The target is the Polyketide cyclase / dehydrase and lipid transport protein from Pseudonocardiaceae.

Target sequence: MTILAACSTRGHDILPDVTPALDIVDETFLAVPASTVAAVFAEPASWTSYWPDLVLEVYTDRGDKGLRWTVRGALVGTMEVWLEPVLDGTLLHYFLRATPADATGQPLPLRPKDVRREFDRRARAAKAIALGLKGILEDGRPPGEPPRTADEGTR

Starting minibinder sequence: GVTEKDVREVFKLARKSLPGLSDERFNRIREKVIDSANILKPGEQLGDIFSIAENEKIFVFDARIDGKASLAVYKYNEKTKKKTLLASVVLAQ

Backbone model:
């Protein structure tokens, strides 16, 4: 379990260390190198496309291992992608630890039913983004086969 | 592409190859894969992965088996680096 505001630092305006309303994990296998996946998440245009209602600022950049963001906008909290090389590809770990927020950045006092609805929406969005990215990066190769490189044609 | 029926079928076939996995954990994994299948857009493929023991993972993804588009469940052992096909079902068009 990751604590909300895990990046708290002394002397900075960092969000209080509170239990997030949403604690989402998604894991998807992409048969491409971690550097290929990392390149997508390194582009702020991707963030705008995937999460148009969030304002994201990177607070940890681990290169091919992923990124951690502070989250503001419709949610307040943290978000992370962690890229783990597995087999001939990458296991994309996605974490969202955040609370729905109003326009001033304060937590919205949502009923449990509404929090569950937002959880479901964000969890589905995370899986949809991961599956869409898998399709794009694997570029239509036969199902279940790793991407080919220029070197795979030689003995 | 992949339907809920396809997922239930392939997990039914895979069950006996996962004797160390409790019924509760097995069912929960199957239901998560069904959720992923319901999210897929045309042309997209599954890529779910789950840790089932310290050095063992299950991969659930589309595969071409004997020339046919299939949904496959693989087991992967991180120590031996061995990937083993546990079950597959042919996908309807």
């Amino acid at each position: 379990m990751t604590i909300l505001a895990a990046c708290s630092t002394r002397g900075h305006d960092i969000l209080p260390d509170v239990t997030p309303a949403l604690d989402i994990v998604d894991e998807t296998f992409l048969a491409v190198p971690a550097s290929t996946v990392a390149a997508v998440f390194a582009e702020p245009a991707s963030w705008t496309s995937y999460w148009p209602d969030l304002v994201l600022e990177v607070y940890t950049d681990r290169g091919d291992k992923g990124l951690r963001w502070t989250v503001r906008g419709a949610l307040v909290g943290t978000m992370e992608v962690w890229l783990e090389p597995v087999l001939d590809g990458t296991l994309l770990h996605y974490f969202l630890r955040a609370t729905p927020a109003d326009a001033t950045g304060q937590p919205l006092p949502l009923r449990p039913k509404d929090v569950r609805r937002e959880f479901d929406r964000r969890a589905r969005a995370a899986k949809a983004i991961a599956l869409g990215l898998k399709g794009i990066l694997e570029d239509g190769r036969p199902p279940g086969e790793p991407p080919r490189t220029a070197d795979e044609g030689t003995r | 592409g992949v339907t809920e029926k396809d997922v239930r079928e392939v997990f039914k076939l895979a069950r006996k190859s996962l004797p160390g996995l409790s019924d509760e954990r097995f069912n929960r994994i199957r239901e998560k894969v069904i959720d992923s299948a319901n999210i897929l857009k045309p042309g997209e493929q599954l890529g779910d992965i789950f840790s089932i023991a310290e050095n063992e993972k299950i991969f659930v993804f589309d595969a071409r088996i004997d020339g046919k588009a299939s949904l496959a469940v693989y087991k992967y052992n991180e120590k031996t680096k061995k990937k083993t096909l546990l079950a597959s079902v042919v996908l309807a068009q």

All structures and outcomes here are computed rather than measured, with each effect judged by comparing predicted interfaces.

Round 1 makes the edit Asp62Val in the second strand of the starting binder, where the aspartate rests against target Pro143. In the prediction, the mutant looks like a step backward. Val62 only grazes target Pro143 and Gly144, and while binder Ile39 gains contact with target Leu131, binder Ile49 loses target Glu27. The branched side chain may shift how the binder sits. The starting design remains the template, the best design so far, on which each new edit is made.

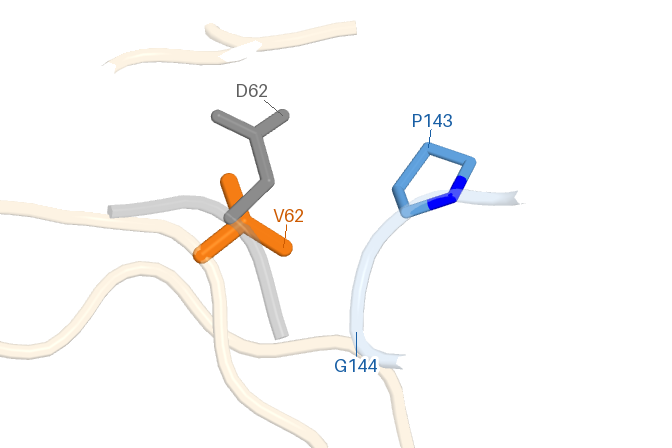
Asp62Val near target Pro143 and Gly144, with the old side chain gray, the new one orange and target residues blue. These views use one predicted model apiece and draw its polar contacts as dashes; the text goes by what most predictions agree on, which may be fewer bonds.

Round 2 tries Phe59Tyr in the same strand, where the phenylalanine lies against target Phe29, Val86 and Leu87. Predicted binding under Phe59Tyr is impaired. Tyrosine meets the same residues, so the contacts alone do not explain the loss, though a hydroxyl may be costly to bury among nonpolar neighbors. The template keeps Phe59.

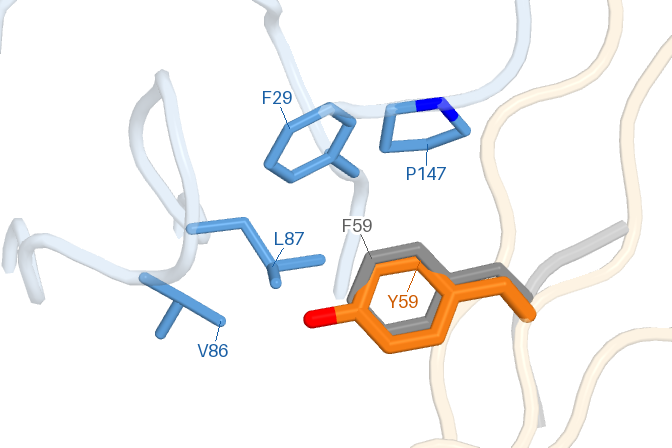
Phe59Tyr with target Phe29, Val86, Leu87 and Pro147.

Round 3 introduces Gln45Tyr in a binder loop, where the glutamine touches target Pro143. The variant's modelled engagement with the target likely fades sharply. The binder can no longer be placed with confidence, leaving no new contacts to interpret. Perhaps this loop cannot accommodate a rigid ring, and the edit is dropped.

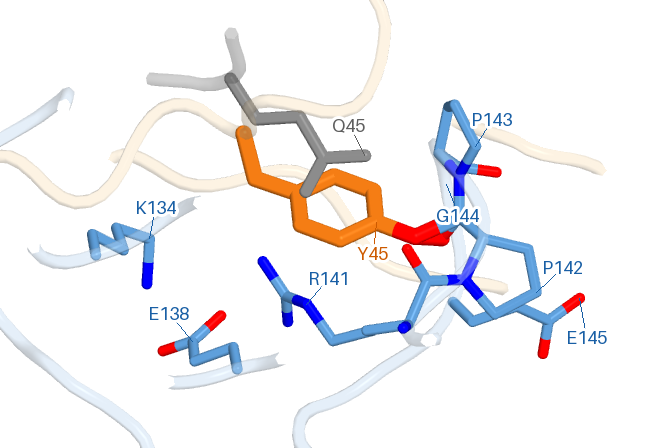
Gln45Tyr with target Lys134, Glu138 and the stretch from Arg141 to Glu145.

Round 4 tests Asp48Leu in the binder's first strand, where the aspartate forms a salt bridge with target Lys127. When this edit is applied, contact with the target is expected to weaken greatly. No reliable bound arrangement emerges. Leucine branches much as aspartate does but has no charge, which suggests that pairing with the lysine matters. Asp48 stays.

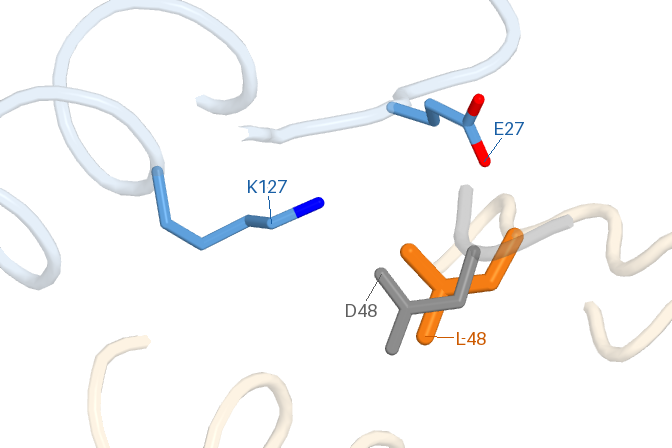
Asp48Leu beside target Glu27 and Lys127.

Round 5 replaces the same partner of target Lys127 through Asp48Phe. Per the model, this probably lowers affinity by a wide margin. The binder's placement is again uncertain. A larger hydrophobic surface apparently cannot stand in for the carboxylate, and the template is unchanged.

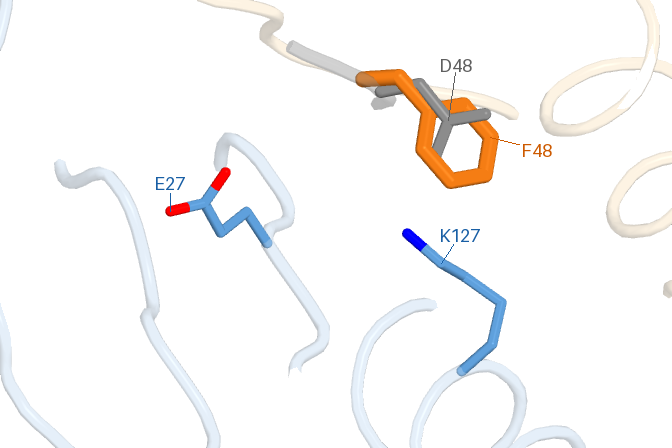
Asp48Phe laid onto the template's pose, with target Glu27 and Lys127.

Round 6 combines Gly47Ala and Asp48Asn. Binder Gly47, in the loop before the first strand, makes a backbone hydrogen bond with target Phe29, next to the Asp48 salt bridge. The double mutant looks like a long step backward in the prediction, and it yields no trustworthy pose. Alanine may restrict a backbone shape that glycine allows, and asparagine removes the charge, but their effects cannot be separated. Neither edit is kept.

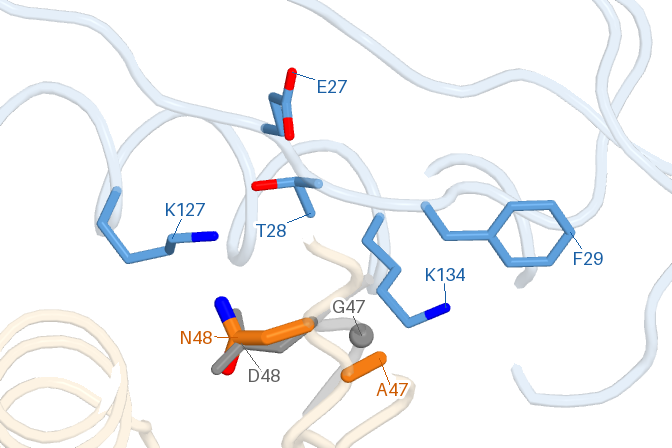
Gly47Ala and Asp48Asn with target Glu27, Thr28, Phe29, Lys127 and Lys134.

Round 7 makes Phe61Met in the binder's second strand, where the phenylalanine has no consistent contact with the target. Predicted binding under Phe61Met is greatly improved. Met61 settles against target Phe29, which binder Phe59 also touches. The flexible, nonpolar methionine can plausibly bend toward a surface that the rigid ring could not reach. This variant becomes the template.

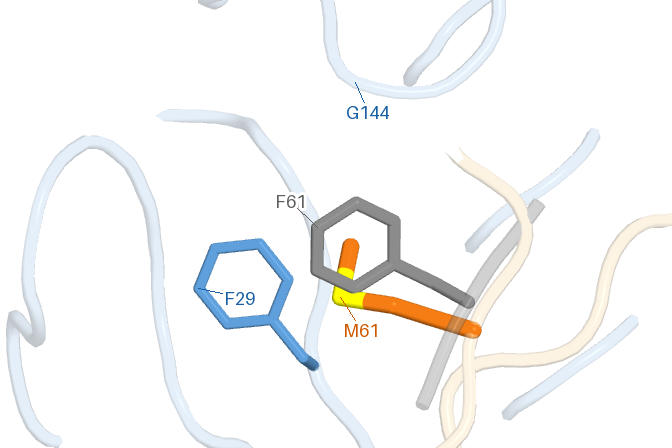
Phe61Met with target Phe29 and Gly144.

Round 8 tries Glu44Ile in a binder loop, where the glutamate just brushes target Leu131 and Gly132. The variant's computed engagement likely falls steeply. Ile44 now lies against target Gly135, but binder Ile39 loses target Lys127 and binder Lys57 loses target Leu91. The new contact may pull the binder away from more useful ones, and the template retains Glu44.

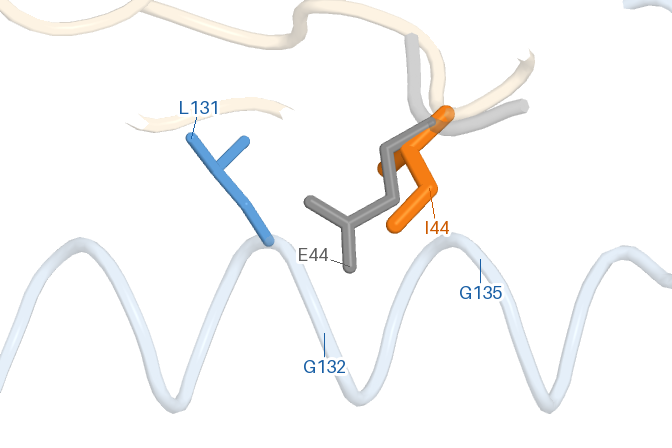
Glu44Ile near target Leu131, Gly132 and Gly135.

Round 9 pairs Ile49Val with Arg64Trp. In the template, Ile49 of the first strand makes a backbone hydrogen bond with target Glu27 and sits against Glu27, Thr28, Phe29 and Leu91. Binder Arg64, in the second strand, skims target Pro142 through Glu145. When both edits are applied, predicted contact should strengthen. Val49 keeps all of the isoleucine's interactions, and Trp64 only grazes target Pro143 and Gly144. The contacts offer no clear explanation, and neither edit can be credited alone. Both enter the template.

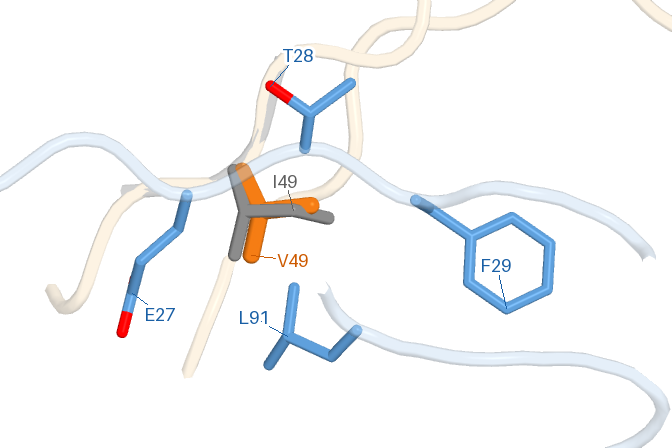
Ile49Val with target Glu27, Thr28, Phe29 and Leu91.

Round 10 tests Lys83Gln in the binder's fourth strand, where the lysine leans on target Leu87. Per the model, the edit probably does not alter affinity. Glutamine touches the same leucine, suggesting that this contact depends on the side chain's carbon atoms more than on its charge. The template keeps Lys83.

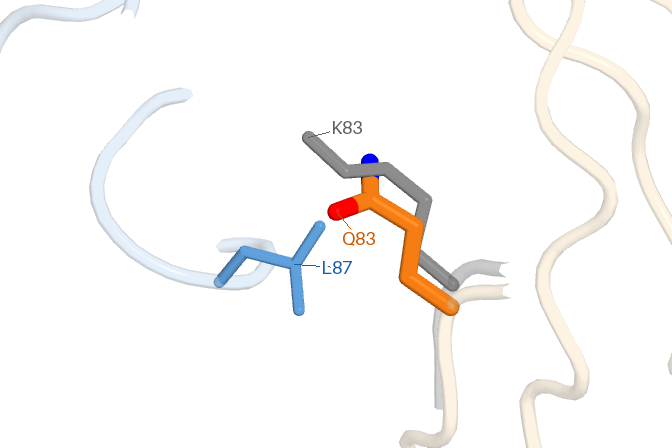
Lys83Gln beside target Leu87.

Round 11 makes Glu44Gln, returning to the binder loop residue that lightly touches target Leu131 and Gly132. As modelled, the mutant looks like a wash. Glutamine makes the same faint contacts. The negative charge therefore seems dispensable, and the trouble with isoleucine more likely comes from its branched shape or hydrophobicity. Glu44 stays.

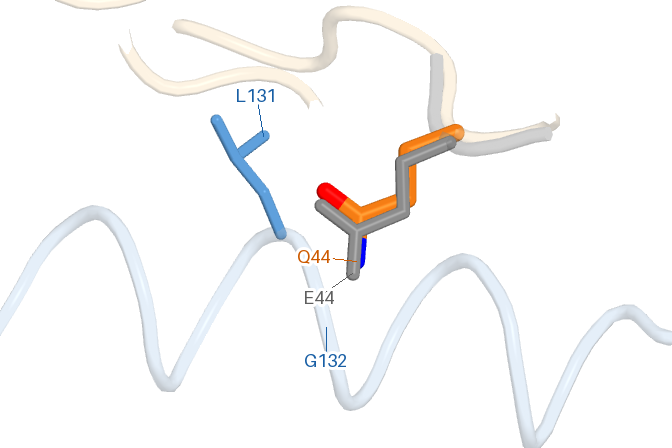
Glu44Gln near target Leu131 and Gly132.

Round 12 combines Phe59Val and Lys83Tyr. Both original binder residues touch target Leu87, and Phe59 also covers target Phe29 and Val86. Binding under this pair is predicted to be impaired. Tyr83 still reaches Leu87, whereas Val59 makes no lasting contact. Valine is probably too short to span the hydrophobic patch, although neither edit is tested alone. Both are set aside.

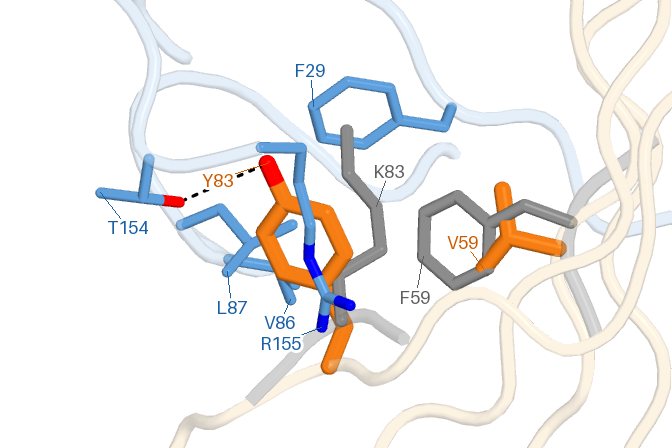
Phe59Val and Lys83Tyr with target Phe29, Val86, Leu87, Thr154 and Arg155.

Round 13 joins Asp48Gln to Lys57His. Binder Asp48 lies against target Lys127 and pairs with its charge, while binder Lys57, in the second strand, forms a salt bridge with target Glu27 and touches Leu91. The variant's predicted engagement likely fades markedly. Gln48 still touches Lys127 and hydrogen bonds to it, but His57 has no stable contact. Binder Val49 also loses target Thr28, while binder Trp64 gains target Pro142. Losing both salt bridges is the likely cause, with each edit's share unknown. Neither is carried forward.

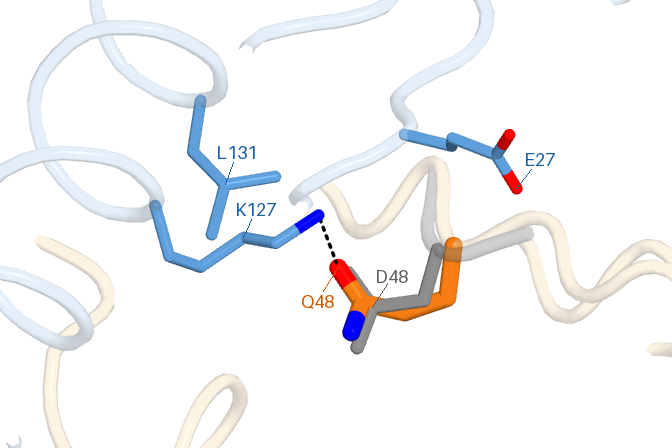
Asp48Gln with target Glu27, Lys127 and Leu131.

Round 14 introduces Val49Lys, where the binder's valine hydrogen bonds to the backbone of target Glu27 and nestles against Glu27, Thr28, Phe29 and Leu91. When this edit is applied, modelled contact should weaken severely. Lys49 makes a salt bridge with Glu27 and still touches Leu91, but gives up the backbone bond, Thr28 and Phe29. Binder Lys57 loses both Glu27 and Leu91, and binder Asp48 loses its packing against target Lys127. The new lysine seems to take over an existing charge partner while disturbing the strand pairing. Val49 stays.

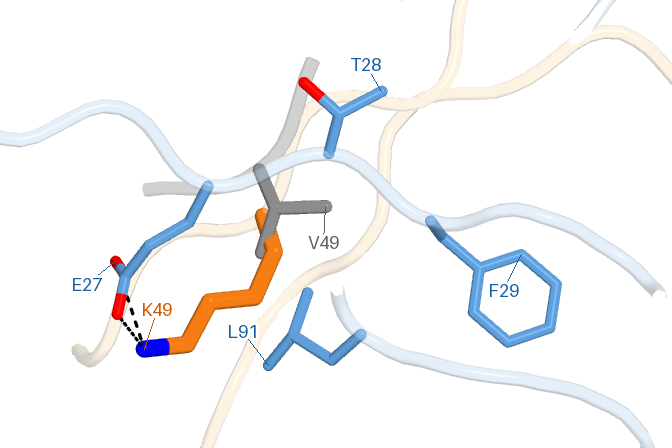
Val49Lys with target Glu27, Thr28, Phe29 and Leu91.

Round 15 tries Asn38Lys with Lys83Leu. Asn38, in the binder's second helix, makes no regular contact with the target, and binder Lys83 rests on target Leu87. Per the model, the pair probably leaves affinity about where it was. Lys38 likewise finds no partner, and Leu83 keeps the Leu87 contact, consistent with two tolerant positions. The template is unchanged.

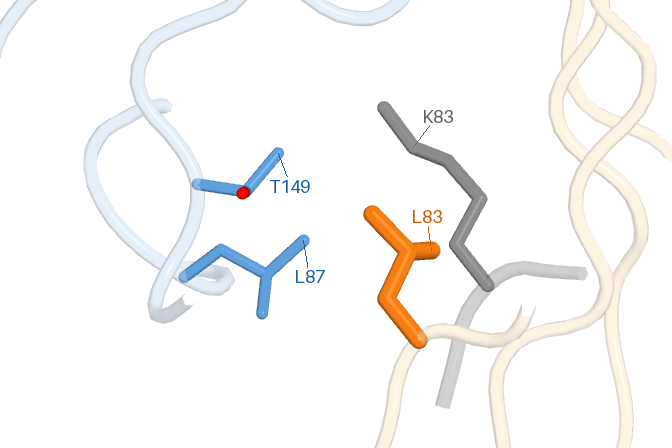
Lys83Leu with target Leu87 and Thr149.

Round 16 makes Asp62Thr in the second strand, where the current template's aspartate only skims target Pro143 and Gly144. In the prediction, the mutant looks like neither a gain nor a loss. Thr62 has just a glancing contact with target Thr154. Threonine is branched like valine, so its polarity may explain why it is better tolerated, but the two edits are made on different templates. Asp62 is retained.

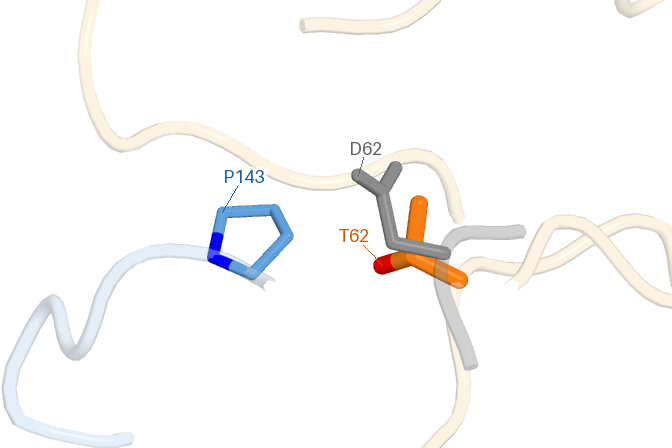
Asp62Thr beside target Pro143.

Round 17 tests Ala63Gln in the same binder strand, where the alanine brushes target Pro143 and Gly144. Predicted binding under Ala63Gln is preserved. Gln63 makes only slight contact with Gly144, so the longer side chain apparently finds room but no useful partner. The edit is not adopted.

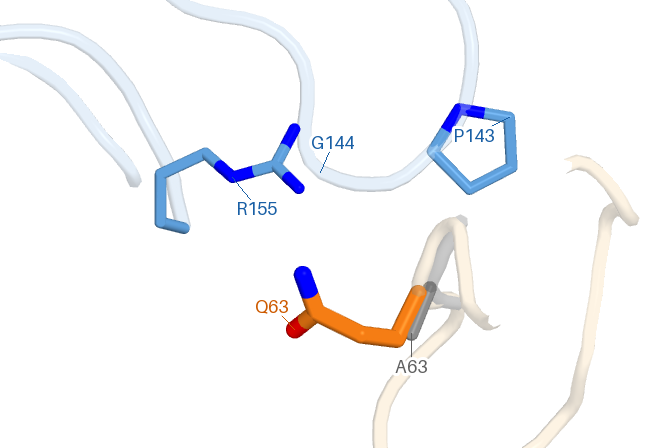
Ala63Gln with target Pro143, Gly144 and Arg155.

The best design overall is the template from round 9, carrying Ile49Val, Phe61Met and Arg64Trp. It is predicted to bind far better than the starting design, and its interface is modelled with confidence.

Final sequence: GVTEKDVREVFKLARKSLPGLSDERFNRIREKVIDSANILKPGEQLGDVFSIAENEKIFVMDAWIDGKASLAVYKYNEKTKKKTLLASVVLAQ

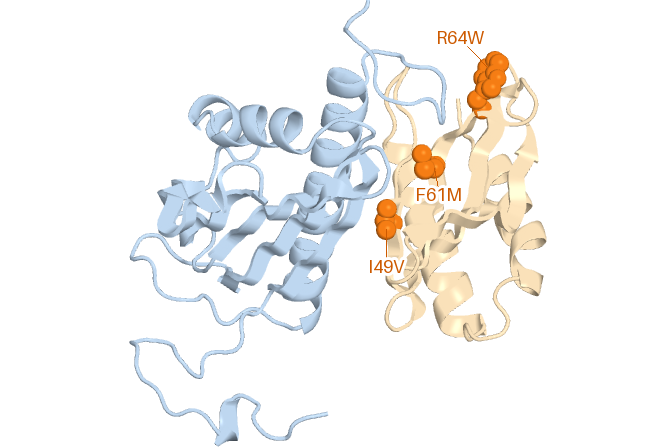
The whole final complex, with the target pale blue, the binder pale orange and the side chains that differ from the start as orange spheres.

The predictions favor a binder that pairs with the target strand running from Glu27 to Phe29 and covers the hydrophobic patch beside it. Binder Gly47 and Val49 supply the backbone hydrogen bonds, and position 49 suits a branched nonpolar side chain such as valine or isoleucine. Phenylalanine at 59 spans target Phe29, Val86 and Leu87, supported by binder Tyr76, while a flexible methionine at 61 reaches Phe29 and gives the clearest gain from a single edit. Complementary charges flank this core, with binder Asp48 facing target Lys127 and binder Lys57 facing target Glu27. Binder Ser36, Ile39 and Leu40 cover the target helix from Arg124 to Leu131, although they, like Tyr76, are never varied.

The predictions disfavor removing the negative charge at binder position 48, putting lysine at 49, or giving the ring at 59 a hydroxyl, and probably also shrinking that residue. The loop before the first strand calls for care, since isoleucine at 44 and tyrosine at 45 are both very costly. Binder positions 38, 63 and 83 appear more permissive, and 44 and 62 accept the polar replacements tried, but none of these changes improves predicted binding.